# Antibody design against a Robinsoniella NEAT domain protein

The target is a NEAT domain-containing protein from Robinsoniella, and the sequence used may cover just one domain of it. The site is a mix of loop, strand and helix, rich in methionine and aromatic residues. The binder is an antibody Fv of 231 residues.

Target sequence: MNRIAKKLFAAGLAGSMTLSMGLTAFAAEQQGPFDAKLYKTGTTTLSMGDGALLDAVYTETSGGIQVTVNVDEGFKAYGMSGSLTKVYMDTDGDGVINKDVNVVADRDGNDKTDALIFTYTGPVSDTENLKIKGDFTISVLNFMPMNSIGDLVIENHAK

Starting Fv: VH: EVQLVESGGVVVQPGGSLRLSCAASGFTFSDYLMSWVRQAPGKGLEWVSLITPEEDTTYYADSVKGRFTISRDNSKNSLYLQMSSLRAEDTALYYCASDGKIDGDRYFPGMTVWGKGTTVTVSS VL: DIQMTQSPSSLSASVGDRVTITCQASQVIYDVLNWYQQKPGKAPKLLIYDIDTLYTGVPSRFSGSGSGTDFTFTISSLQPEDIATYYCQQSFSFPFTFGPGTKVDIK

This is the structural model for those sequences.
């Protein structure tokens, strides 16, 4: 948050600009792409679901950051076609996963997840990777669900 | 008793064909992915093929692609391996194995039930 | 294809010894690594799946560890009934592949 807020403030967009120009749209700057990794919770061991994650970007919002993790539709689990079908994230960084909102997205309408999209309101550091706990479900061949808790880590977001 | 029993292994000539069968009992066959695994005399294990429970989705080792066909009949609790264009290097003990279980919304990997195997010898 | 290697190819140890077998994958397989025991003249038997999870009924003297490409199987106190060949196996990518095996014997 501090780095993103500092960039927005340093750009001088808070000043005399009219609200009719959509100040949040002018103030919003997409950051990334960053590496996205999925670890088994509390470890440095990569989870198999990591193979589904391509990269991540984020932009400022009025309440936090919007995180977009790009997902490989061609992902394989146990050698078979897999898809992230349910993902719930700790969206406020308090250690409790928000089970109310499935953050998977299918932006091209082909019934395969191609992104995770959520608003994160928890702490963001200028010097540390963003680490968010999540509950991940991979569906293999559209009928074999596999569930795990993991840590989503967005790397190299600090400058 | 949880059991897999293979049959159909015989001596065949190179270029010949053979169908292996595997009969399952004592467990819910349709909950499992099924594999064939072979072991040449004095050698290690080689995975051959896998088939999914309710769909005809199949996978093969490169050494057998185009020559072997895996199939299953869940109503008969049976797994099959149709082999054609047999070669000397296909000589092995062929095992039938359960290769992962679906239990509700969970998948449990690993080949948990094995048969005793059936011997295929490809010799002129 | 993912090649699996094992070391050593064979070993002899005394009853009660700690036995360690290593397995290496030619590329990252995450945690999709199983261990099998095959006694002479018998079918293989699953001991461990997903690196370190013991299959039901497997004695606690067996354990696994590792990550990524490098994995270890341990028998904490070798017993006479542990005479067997041990195989690692990846099921991350088709074709599924086994290591070449490690033969364990008693001195």

Binder residues carry H: or L: for the heavy or light chain and are numbered sequentially along each chain, not by an antibody scheme. Residues without a prefix belong to the target. Its site comprises T45–S47, Y78–M80 and L141 in loops, K40, V140 and F143–N147 in strands, and M48, D50 and G51 in helices.

All structures and binding changes here come from a model's prediction of each variant's interface, not from measurement. Each round is compared with the parent sequence, meaning the best design up to that point.

## CDR-H3, CDR-L3 and their neighbors around Y78

Round 1 makes H:P109→F in CDR-H3, and predicted binding is essentially unchanged. The model cannot place the starting Fv on the target with confidence, so the proline has no contacts to compare. The phenylalanine lies against Y78, M80 and M146, chemically suitable partners, but this brings no clear gain and the mutation is not kept.

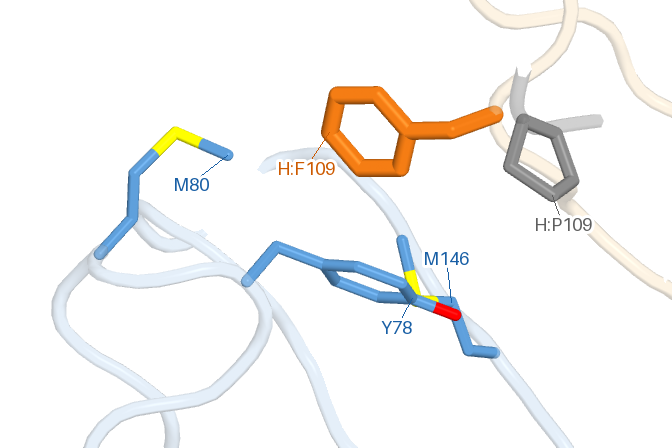
H:P109→F beside Y78, M80 and M146, with the old side chain in gray, the new one in orange and target residues in blue. Dashes in these pictures mark polar contacts in a single prediction; the description keeps to bonds found in a majority of the models.

In round 2, L:S91→L in CDR-L3 is predicted to improve binding. The serine version has no reliable placement, whereas the leucine rests against Y78. A larger, nonpolar side chain plausibly gives the tyrosine ring a surface to settle on. The mutation enters the parent sequence.

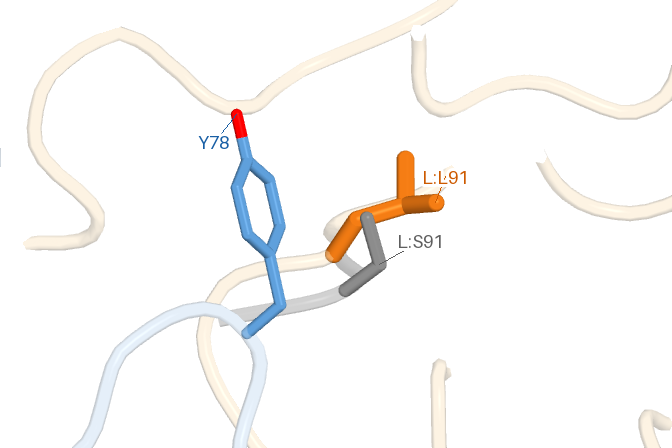
L:S91→L with target Y78.

Round 3 combines H:P53→L + H:Y107→T + L:F94→Y, with a neutral predicted effect. In CDR-H2, the leucine meets F143 more fully than the proline does. In CDR-H3, the threonine only grazes M144, P145 and M146, where the tyrosine contacts Y78, M144 and M146 and forms a backbone hydrogen bond with P145. In CDR-L3, L:Y94 keeps G79 but gives up M80.

Elsewhere, a salt bridge from L:D52 to K40 and a backbone bond from L:F92 to Y78 appear. H:L33 leaves M80, H:I102 leaves M144, and L:Y30 loses its hydrogen bond to D50. Gains and losses may cancel, but the individual effects cannot be separated. None of the mutations is kept.

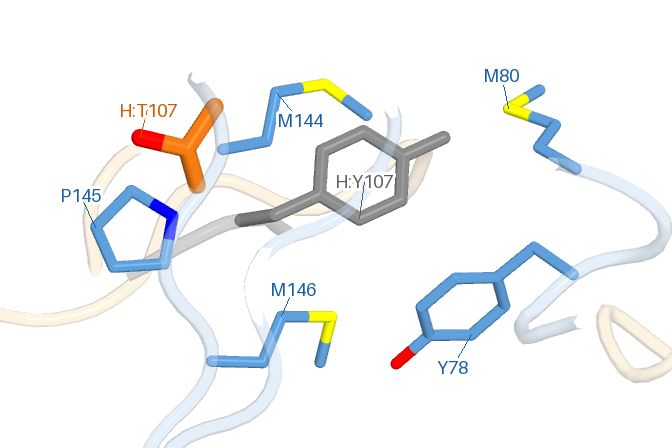
H:Y107→T among Y78, M80, M144, P145 and M146.

H:Y59→F in CDR-H2, round 4, leaves predicted binding about where it is. Either ring lies against M80, which suggests that the hydroxyl adds little. The salt bridge to K40 passes from L:D31 to L:D52, and H:R106 gains a hydrogen bond to the N147 backbone. The parent sequence keeps its tyrosine.

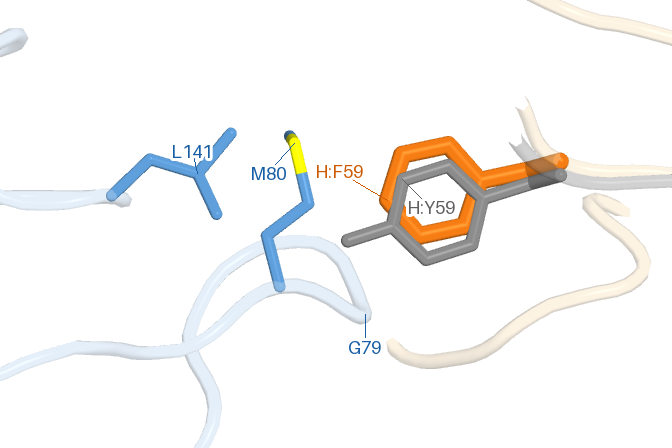
H:Y59→F near G79, M80 and L141.

Round 5 tests L:L91→A, which is disfavored by the calculation. The leucine contacts Y78, and with alanine the model no longer finds a dependable binding position. In this background, the Fv appears to need more than a methyl group against Y78. Leucine stays.

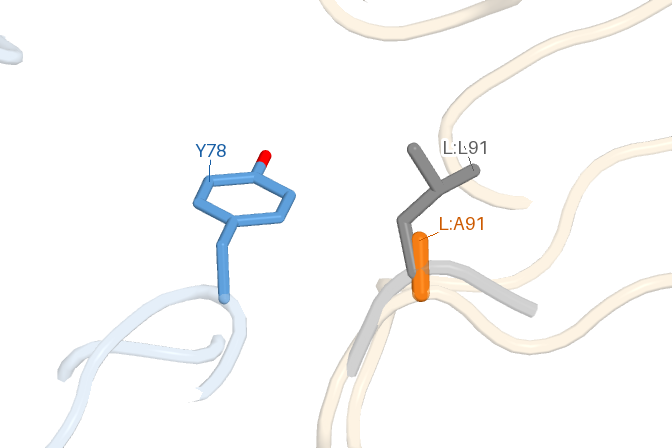
L:L91→A next to Y78.

L:F96→R, the CDR-L3 mutation of round 6, is predicted to stabilize the complex. The phenylalanine offers Y78 only nonpolar contact. Arginine still lies against that residue and also donates a hydrogen bond to its backbone, while H:E54 gains contact with F143. The likely advantage is a long side chain that can both cover Y78 and reach a backbone carbonyl with its polar tip. The parent sequence now carries L:L91 and L:R96.

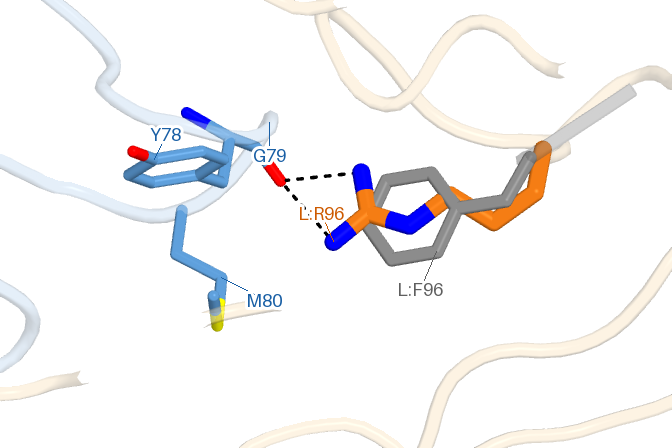
L:F96→R alongside Y78, G79 and M80.

Round 7 makes H:D103→L in CDR-H3, and predicted binding is about the same. Neither side chain holds a lasting contact with the target, so the added hydrophobic surface has no partner. H:Y107 loses its M144 contact and its backbone bond with P145, at no evident cost. The mutation is dropped.

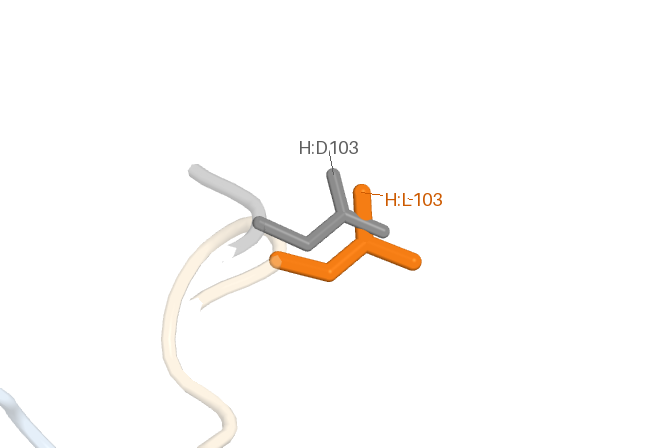
H:D103→L, with no target residue near enough to draw.

## The light chain from the M48 helix to the G79 loop

In round 8, L:F92→P in CDR-L3 is predicted to impair binding severely. The backbone hydrogen bond from this position to G79 survives, but the H:Y107 backbone bond with P145 and the L:Y30 bond to D50 disappear. Each of those is also lost in an earlier neutral round, so the contacts do not readily explain so large a drop. Proline's rigid backbone, or the removal of the aromatic ring, may disturb the loop that presents L:L91 and L:R96. Phenylalanine is retained.

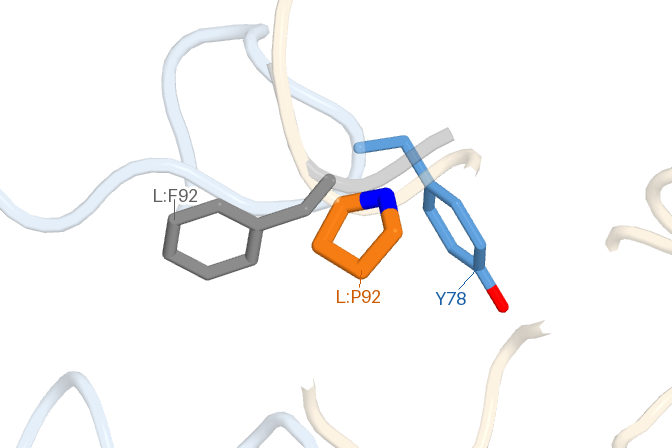
L:F92→P near Y78.

With L:Y30→S in CDR-L1, round 9, predicted binding is reduced. The tyrosine spreads across L46, S47, M48, D50 and G51 and hydrogen-bonds to D50. Serine merely brushes M48, apparently too short to cover this patch. A new contact between H:D105 and P145 does not make up the difference, and the tyrosine stays.

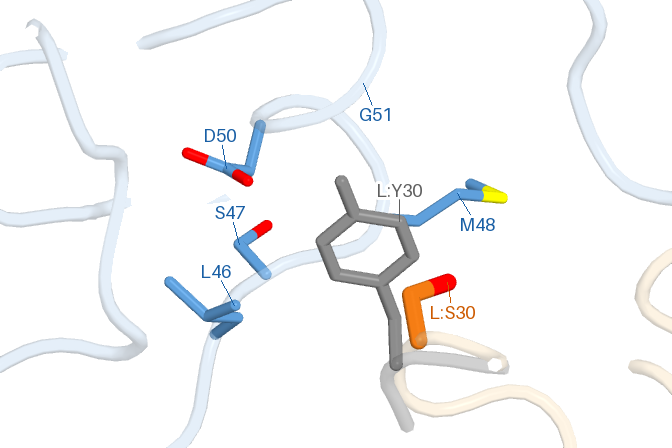
L:Y30→S against L46, S47, M48, D50 and G51.

Round 10 repeats L:L91→A, now with L:R96 present, and the predicted effect is neutral. In this parent sequence the leucine only skims Y78 and G79, and the alanine skims Y78. H:L33 loses M144 and H:Y107 loses its backbone bond with P145. The contrast with round 5 suggests that arginine has taken over much of the hold on Y78, leaving the leucine less important. With no gain from the swap, leucine remains.

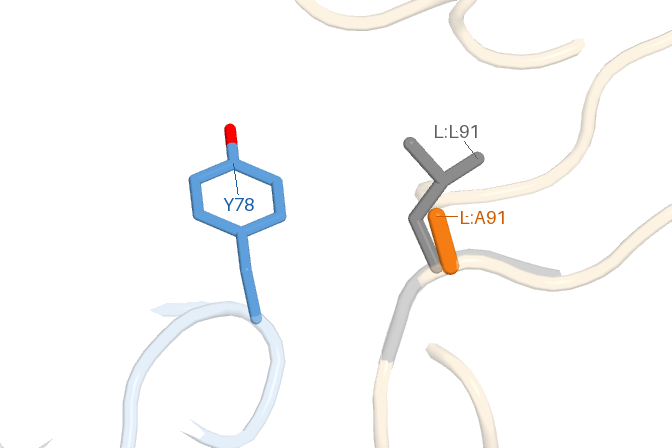
L:L91→A beside Y78 in the L:R96 background.

## The heavy chain at V140–M146 and CDR-L3 at Y78–M80

H:E55→G in CDR-H2, round 11, makes no clear difference to predicted binding. The glutamate touches F143, while glycine has no persistent contact. H:E54 also leaves F143, and H:L33 leaves M144. These contacts seem dispensable, perhaps because acidic side chains make indifferent partners for a phenyl ring. The parent sequence is unchanged.

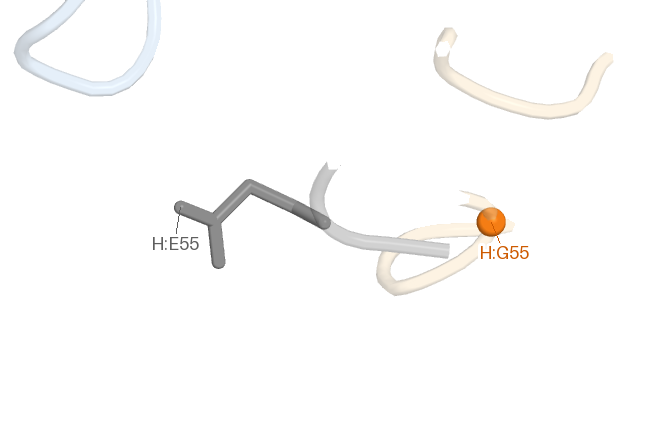
H:E55→G, with the old binder overlaid on the new pose and no target residue close enough to show.

For L:R96→A in round 12, the predicted effect is strongly negative. Alanine can supply neither the arginine's side-chain contact with Y78 nor its hydrogen bond to the Y78 backbone, and the model can no longer position the Fv reliably. Together with round 6, this points to L:R96 as an anchor that uses both its length and its polar end. Arginine is kept.

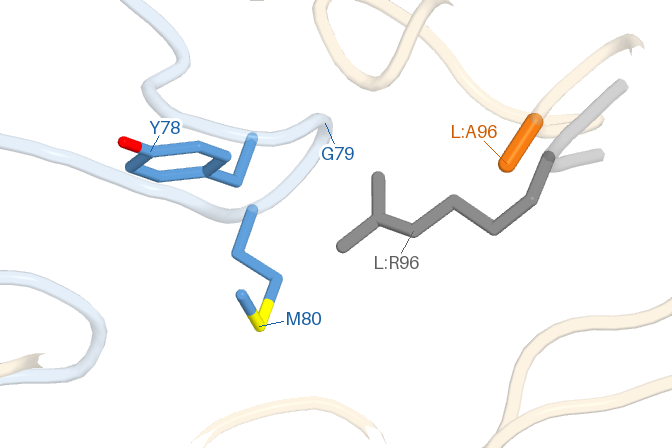
L:R96→A facing Y78, G79 and M80.

Round 13 makes L:S93→G in CDR-L3, and the calculation shows no real preference. Both residues make only glancing contact with G79, so the serine side chain probably contributes little. Glycine is not adopted.

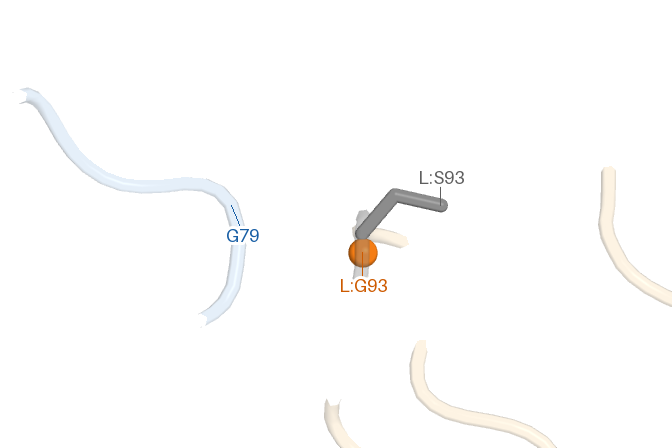
L:S93→G next to G79.

In round 14, H:D99→S + H:P109→F + L:F92→Y is favored by the calculation. H:99 in CDR-H3 has no stable target contact with either side chain. H:P109 reaches only Y78, whereas the phenylalanine sits among Y78, M80, V140, M144 and M146. L:Y92 preserves both an aromatic ring and the backbone bond with G79.

Around them, H:P53 gains M144, H:Y107 gains side-chain contact with P145, and L:D52 forms a salt bridge with K40. H:L33 loses M80, and H:I102 loses F143 and M144. Filling the methionine-rich patch with a ring is an attractive explanation, but H:P109→F alone is neutral in round 1, in a different background. No single mutation can be given the credit, and all three join the parent sequence.

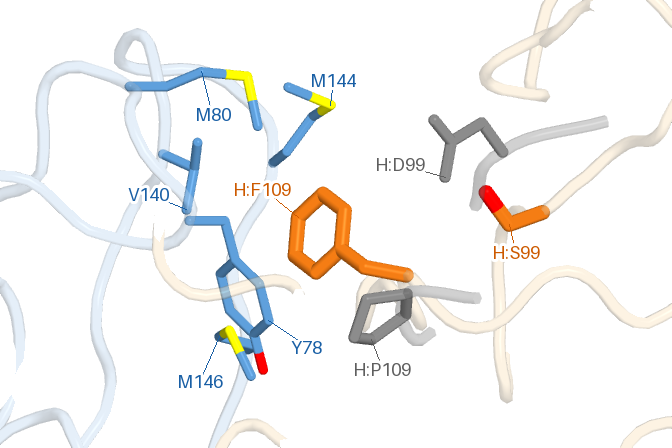
H:P109→F and H:D99→S with Y78, M80, V140, M144 and M146.

L:S93→E, round 15, leaves predicted binding essentially unchanged. Like serine and glycine, glutamate makes only marginal contact with G79. The position seems indifferent to these changes in size and charge, and serine stays.

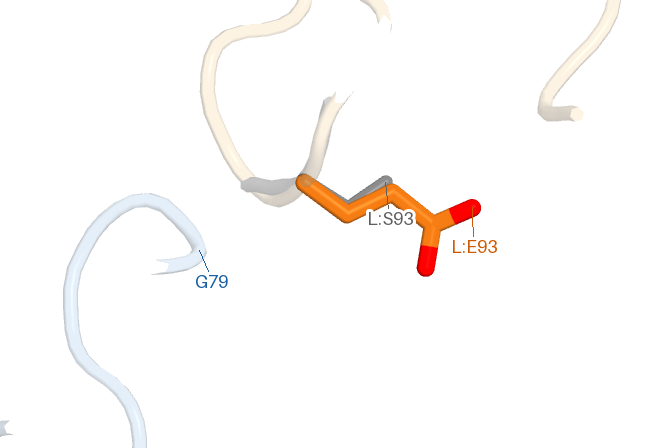
L:S93→E next to G79.

Round 16 introduces H:T52→W in CDR-H2, which is predicted to destabilize the complex. The threonine just grazes L141, while tryptophan contacts M80, V140, L141, F143 and M144. Those contacts look favorable and do not account for the result. L:L91 loses Y78, so the bulky ring may shift the Fv or crowd a patch that H:F109 already occupies. The mutation is not kept.

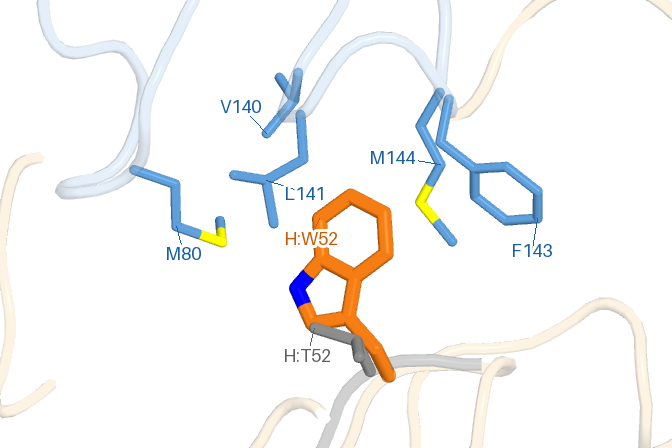
H:T52→W among M80, V140, L141, F143 and M144.

## The interface as a whole

The best design overall is the parent sequence from round 14, carrying L:S91→L + L:F96→R + H:D99→S + H:P109→F + L:F92→Y. Its predicted binding is greatly improved over the start, although the modelled interface is only moderately confident.

Final Fv: VH: EVQLVESGGVVVQPGGSLRLSCAASGFTFSDYLMSWVRQAPGKGLEWVSLITPEEDTTYYADSVKGRFTISRDNSKNSLYLQMSSLRAEDTALYYCASSGKIDGDRYFFGMTVWGKGTTVTVSS VL: DIQMTQSPSSLSASVGDRVTITCQASQVIYDVLNWYQQKPGKAPKLLIYDIDTLYTGVPSRFSGSGSGTDFTFTISSLQPEDIATYYCQQLYSFPRTFGPGTKVDIK

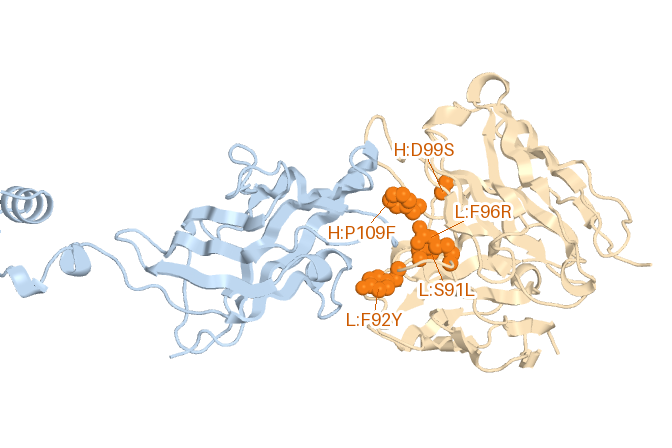
The final complex, with the target in pale blue, the binder in pale orange and side chains that differ from the start as orange spheres.

The predictions favor a binder centered on the Y78–M80 loop. The best-supported feature is arginine at L:96, lying against Y78 and hydrogen-bonding to its backbone. Leucine at L:91 adds nonpolar contact, which matters most when that arginine is absent. An aromatic residue at L:92 is compatible with the backbone bond to G79, while the rings of L:F94 and H:Y59 cover M80.

On one flank, the predictions favor a large side chain such as tyrosine at L:30, spanning L46–D50. Nearby, the model places L:V32 against M48 and Y78, and L:D31, L:D50 and L:D52 around K40, though none of these is varied. On the other flank, the favored combination puts phenylalanine at H:109 among Y78, M80, V140, M144 and M146, with H:Y107 bonded backbone to backbone with P145 and H:P53 against F143 and M144.

The substitutions tried at H:55, H:103 and L:93 make little predicted difference. The calculation argues against small side chains at L:96 or L:30, proline at L:92, and tryptophan at H:52, where broader contact comes with weaker predicted binding.